# Mutating a minibinder against S-ribosylhomocysteine lyase

An arginine on a helix stands out at this site on Corynebacterium S-ribosylhomocysteine lyase, placing a positive charge beside a largely hydrophobic sheet. The starting design, a 78-residue minibinder, ran a loop along the sheet's edge and rested helices against its face. All structures and binding effects described here were computed, not measured.

Target: MTENKINVKSFELDHRLVDAPYIRVADRTDLGGGVEIIKYDLRFCQPNKAHLGTEALHSVEHMMANFMRNYTDKLIGFAPMGCRTGFYAITNGMEQDELLRAVEGALNDVLNATEVPAANEVQCGWGAHHSLEGAQEAARDFLAAKDEWLTVMA

Starting binder: SSEAAKKAEKAEDEKSVQSVLRKIFGDPGFIIDPKIVSKIADLLMEYKAEHPEEWAALSDDERDEVILEQIVKYLANN

In silico complex, binder last:
Amino acid sequence: MTENKINVKSFELDHRLVDAPYIRVADRTDLGGGVEIIKYDLRFCQPNKAHLGTEALHSVEHMMANFMRNYTDKLIGFAPMGCRTGFYAITNGMEQDELLRAVEGALNDVLNATEVPAANEVQCGWGAHHSLEGAQEAARDFLAAKDEWLTVMA
Amino acid sequence: SSEAAKKAEKAEDEKSVQSVLRKIFGDPGFIIDPKIVSKIADLLMEYKAEHPEEWAALSDDERDEVILEQIVKYLANN
Repeated sequence: MTENKINVKSFELDHRLVDAPYIRVADRTDLGGGVEIIKYDLRFCQPNKAHLGTEALHSVEHMMANFMRNYTDKLIGFAPMGCRTGFYAITNGMEQDELLRAVEGALNDVLNATEVPAANEVQCGWGAHHSLEGAQEAARDFLAAKDEWLTVMA
Repeated sequence: SSEAAKKAEKAEDEKSVQSVLRKIFGDPGFIIDPKIVSKIADLLMEYKAEHPEEWAALSDDERDEVILEQIVKYLANN
């Protein structure tokens, strides 16, 4: 059994010093063969001050995982943080400029959506636990701070 | 049947690919693109068909290393 020995990079960030919302590179993992995994921290809420509701978080996860693929083929996955203050975008070497364009495009698609994709018992472990309105509110708030996305520290 | 056996093998290999990917990323709640998982599992099935005796002799850790090689092979070309 291969255990993951990679250090947990989020524990190296002093969450009291950041100024959400922001986007930052959280980790880079060189897999060899010219392949690098770039993990982005999309921080929606100020740590220790606020968090997304669980239905909104779940819906943003579904919507962004789906919609970002319209703007890039380098997204491997999209995951909520356990603390519910943001998300990780796991990418196949996606550079920052491409990531920012994909995030902006996908968030605008969230605002224009009429349903949450895969919000059903077949495609989701808890298909009823979603909020389109909650996801749209989160997207609106994050987009409103777009000019400050790369300003990580207070 | 042989078709049913291949389908079952594919599903099992997809689980193995997901397991290795989640170890790399450290988050079991991660939504991984199912198209990526499926294509990497195809590569793993091809490897196993071409190297059946080697695969049978590998430990679980060595099998995870082979799976990682298929992941890198896919990502380097896509």

Each mutant was built on and compared with the template, meaning the best design up to that point.

## 1. I24L+D33N

Predicted binding improved with I24L+D33N, which became the template. In helix 1, L24 settled against target L31, which isoleucine had only grazed. In the loop, N33 gave up aspartate's salt bridge to target R69 but stayed against that residue, added packing on target I76 and hydrogen-bonded to the backbone of target L75. Binder P34 also reached R69. An amide can donate a hydrogen bond where a carboxylate cannot, though either mutation may have supplied the gain.

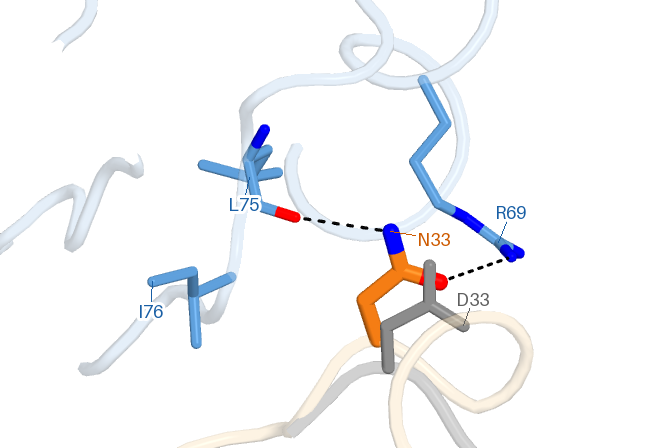
D33N beside target R69, L75 and I76, with the old side chain gray, the new one orange and target residues blue. In every panel, a dashed line is a polar contact in that particular model; the discussion ignores those that don't recur across predictions.

## 2. F25Y+V72L

F25Y+V72L greatly reduced predicted binding. F25 in helix 1 had rested on target I37, I76 and I90, and V72 in helix 4 on target L31. The mutant could not be placed reliably. Burying a hydroxyl among isoleucines may have been costly, but the leucine could also have contributed.

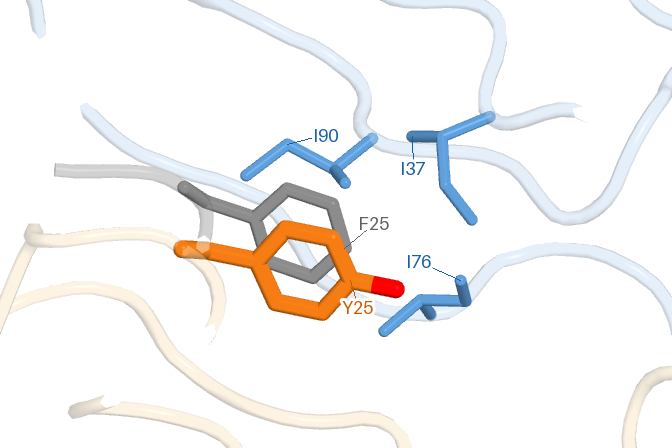
F25Y with target I37, I76 and I90.

## 3. N33E

With N33E, predicted binding was reduced. Glutamate restored the loop's salt bridge to target R69, but the hydrogen bond to target L75 disappeared, as did binder P34's contact with R69. Local fit apparently mattered more here than pairing charges.

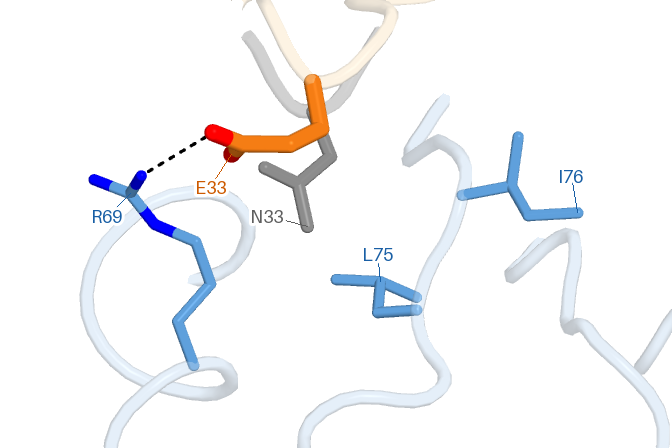
N33E near target R69, L75 and I76.

## 4. D27L+V72I

D27L+V72I improved predicted binding, and both mutations were carried forward. Loop residue D27 had only skimmed target A79 and P80, whereas leucine lay against target I90, a contact that binder F30 gave up. I72 met target L31 as valine had. Replacing a charge beside a hydrophobic surface was a plausible benefit, although neither mutation was tested alone.

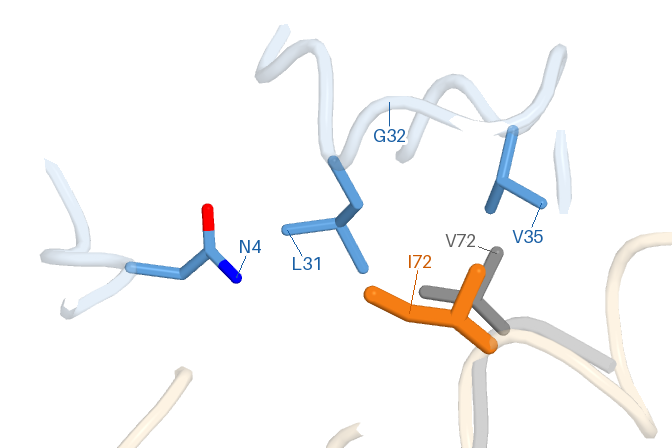
V72I with target N4, L31, G32 and V35.

## 5. L75Y

Predicted binding was sharply reduced by L75Y in the binder's helix 4. Tyrosine kept leucine's contacts with target V35, I76 and N92, including the backbone hydrogen bond to N92. However, the binder shifted: its I72 reached target V35, while its I31 lost its packing on target E61, H62 and A65. Accommodating the larger ring probably disturbed the distant loop.

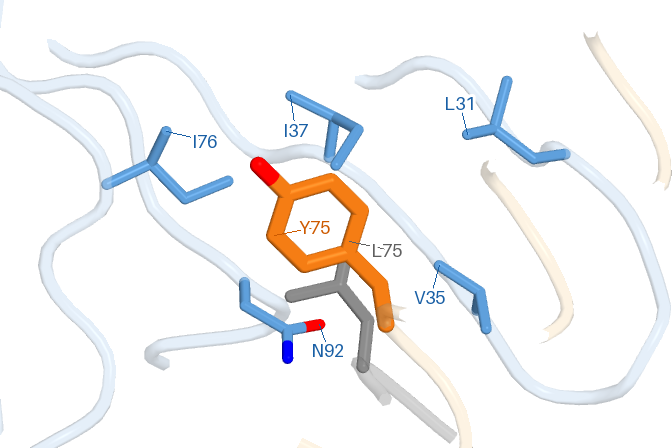
Binder L75Y among target L31, V35, I37, I76 and N92.

## 6. F25R+E69V

The F25R+E69V mutant had far lower predicted binding, and no dependable model of its complex emerged. Binder E69 in helix 4 had made no consistent target contact, so the likelier cause was swapping F25 for a charged residue at the target's isoleucine patch.

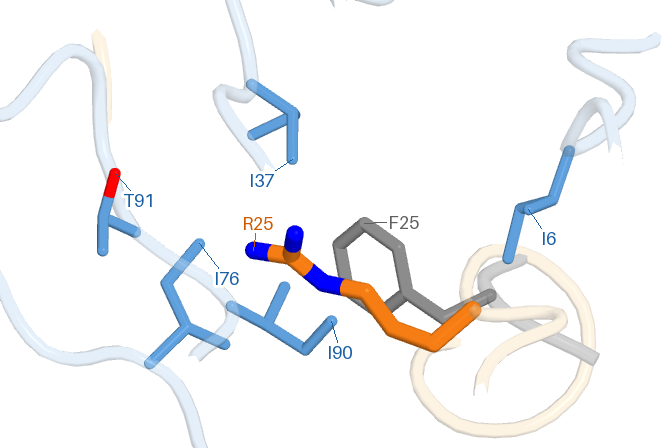
F25R overlaid on the template's pose, with target I6, I37, I76, I90 and T91.

## 7. F25Y+N33V

F25Y+N33V brought a large reduction in predicted binding. Y25 still met target I37 and I90 but lost I76. V33 kept the main-chain hydrogen bond with target I76, yet could only rest against target L75 where asparagine had bonded to it. Binder P34 also left target R69. Both mutations may have cost something.

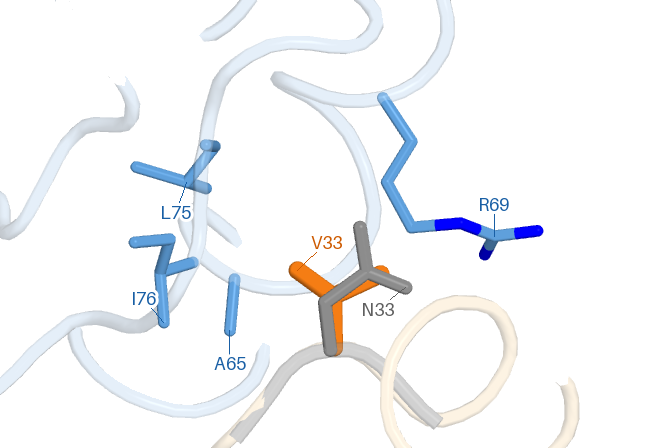
N33V with target A65, R69, L75 and I76.

## 8. L24F+I31K

Predicted binding fell steeply with L24F+I31K. Binder L24 had touched target L31, while loop residue I31 had lain against target E61, H62 and A65 and paired its backbone with target F78. Extra bulk at 24 or a partly buried charge at 31 could have been responsible, but there was no trustworthy pose to check.

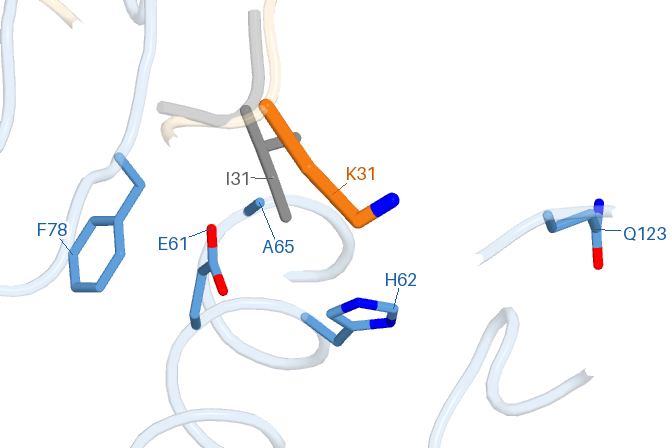
I31K with target E61, H62, A65, F78 and Q123.

## 9. P34Y+A76T

P34Y+A76T strongly reduced predicted binding. In helix 2, Y34 kept proline's contact with target R69 and added a hydrogen bond to it. Binder position 76, in helix 4, only brushed target G33 and V35 before and after. These contacts did not explain the loss, though proline's rigidity may have helped shape the adjoining loop.

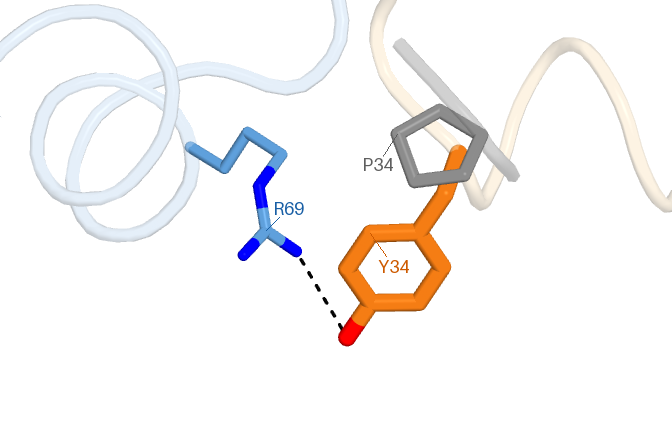
P34Y beside target R69.

## 10. F25M

On its own, F25M left predicted binding much reduced. Methionine reached target I37 and I90 but missed I76, and binder F30's renewed contact with I90 did not compensate. Hydrophobicity alone seemed insufficient at 25, where phenylalanine's flat, nonpolar ring spanned the patch.

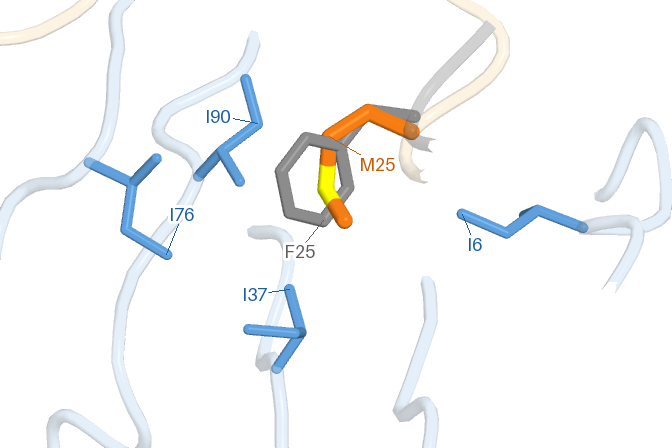
F25M among target I6, I37, I76 and I90.

## 11. L27V+I36R

Predicted binding was greatly reduced in L27V+I36R. The shorter V27 met target Y88 instead of I90. In helix 2, R36 traded packing on target I76 for a hydrogen bond to the backbone of target L75. Binder F25 gained a backbone hydrogen bond to target K39, and binder F30 reached I90. However, binder I31 lost target H62, A65 and its backbone pairing with F78, suggesting that the loop had loosened from the sheet's edge.

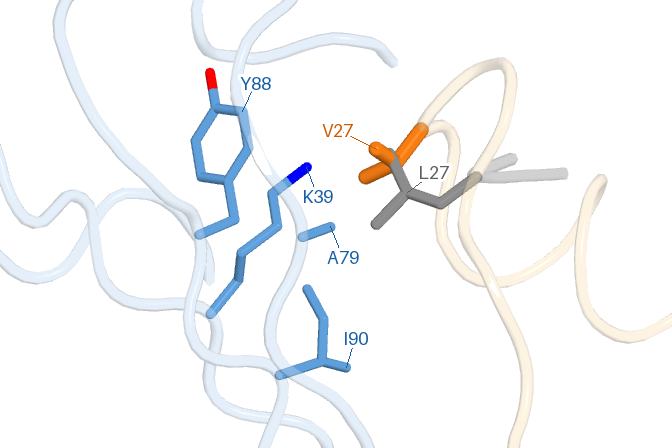
L27V with target K39, A79, Y88 and I90.

## 12. F30M

F30M greatly improved predicted binding and joined the template. Phenylalanine at this loop position had covered target G77 and A79. Methionine kept both and reached target I90, while binder L27 gained contact with A79. A flexible, unbranched chain probably followed the sheet's surface better than a rigid ring.

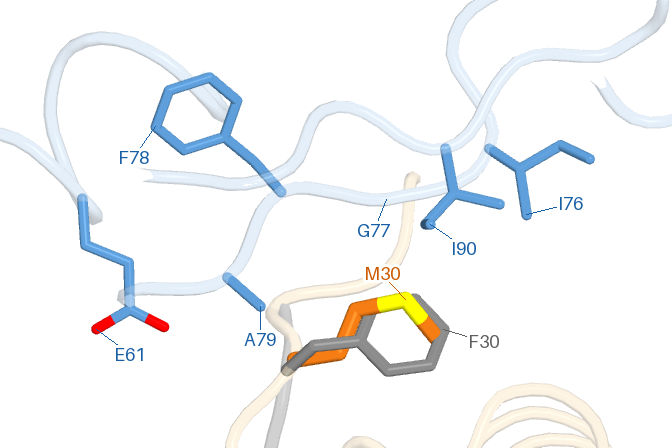
F30M with target E61, I76, G77, F78, A79 and I90.

## 13. M30L+I31N

With M30L+I31N, predicted binding was essentially unchanged, so the template stayed. L30 kept target G77 but exchanged A79 and I90 for F78. N31 lost target H62 while retaining E61, A65 and the backbone bond with F78. The loop seemed to tolerate modest side chains here with its backbone pairing intact, although opposing effects could have cancelled.

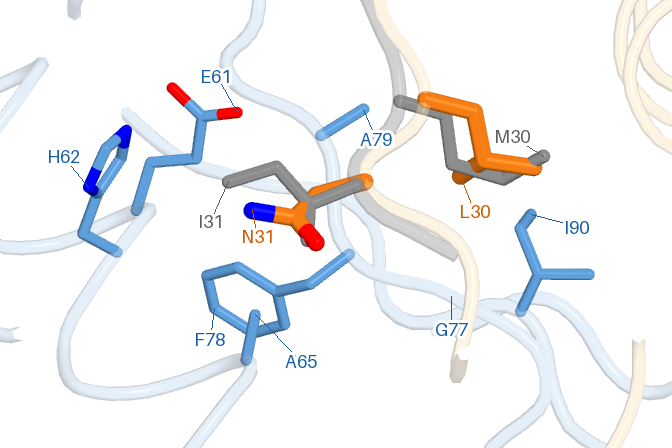
M30L+I31N with target E61, H62, A65, G77, F78, A79 and I90.

## 14. L27F+I31K

L27F+I31K reduced predicted binding by a wide margin. F27 added target K39 and Y88 to leucine's partners, A79 and I90, and K31 kept all of isoleucine's contacts, so the contacts offered no explanation. Crowding at 27 or the cost of stripping water from lysine were both possible.

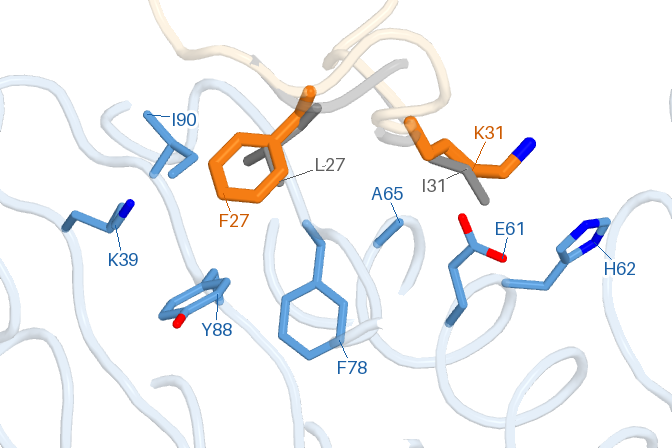
L27F+I31K with target K39, E61, H62, A65, F78, Y88 and I90.

## 15. A5E+I72V

Predicted binding was about the same after A5E+I72V, and neither mutation was kept. Binder position 5, in helix 1, made no lasting target contact either way, and V72 met target L31 just as isoleucine had. This hinted that D27L had mattered more than V72I in mutant 4.

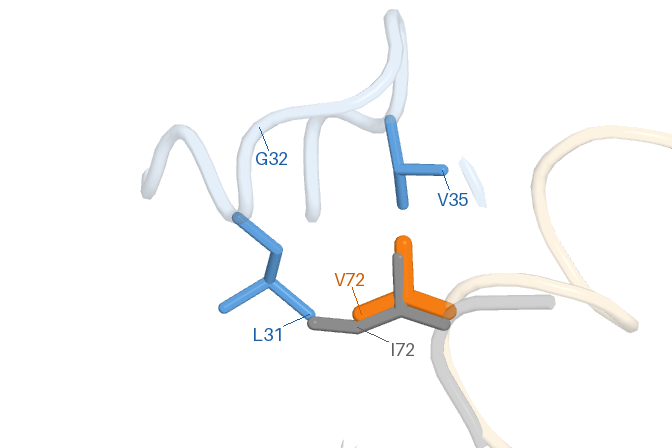
I72V beside target L31, G32 and V35.

## 16. N33L

N33L caused a large drop in predicted binding. Leucine touched target R69 and L75 and kept the backbone pairing with target I76, but lost the packing on I76 and the hydrogen bond to L75. Binder P34 again parted from R69. Because leucine resembles asparagine in shape, the amide was probably what this position needed.

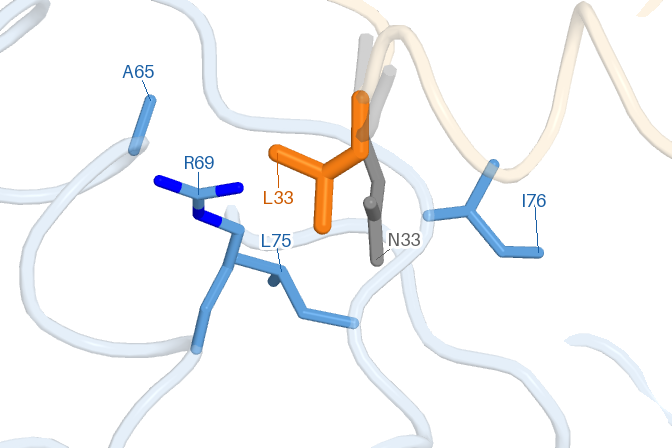
N33L with target A65, R69, L75 and I76.

## What the predictions favored

The best design was mutant 12, carrying I24L+D27L+F30M+D33N+V72I. Its interface was modelled with confidence, and its predicted binding was greatly improved over the start.

Final binder: SSEAAKKAEKAEDEKSVQSVLRKLFGLPGMIINPKIVSKIADLLMEYKAEHPEEWAALSDDERDEVILEQIIKYLANN

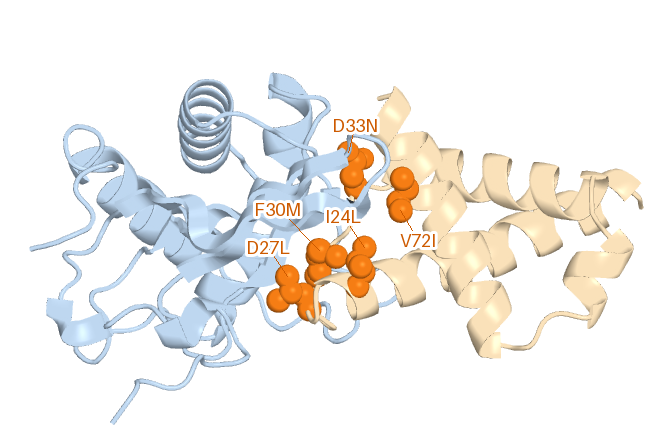
The final complex, with the target pale blue, the binder pale orange and side chains that differ from the start as orange spheres.

The predictions favored a binder loop held along the sheet's edge by backbone hydrogen bonds from positions 31 and 33 to target F78 and I76. Despite the nearby target R69, position 33 did best with neutral asparagine, which also bonded to the backbone of target L75. Isoleucine suited position 31, and asparagine was tolerated there alongside M30L.

Around that pairing, the preferred binder side chains were nonpolar: phenylalanine at 25 on the isoleucine patch, leucine at 27 and methionine at 30 over target A79 and I90, and leucine at 75 against target V35 and I76. Leucine at 24 and isoleucine or valine at 72 covered target L31, while binder P34 and I36 were retained against target R69 and I76.

The predictions argued against methionine at 25, glutamate or leucine at 33, and tyrosine at 75. Tyrosine or arginine at 25, lysine at 31, tyrosine at 34 and arginine at 36 also looked worth avoiding, though each appeared only alongside another mutation.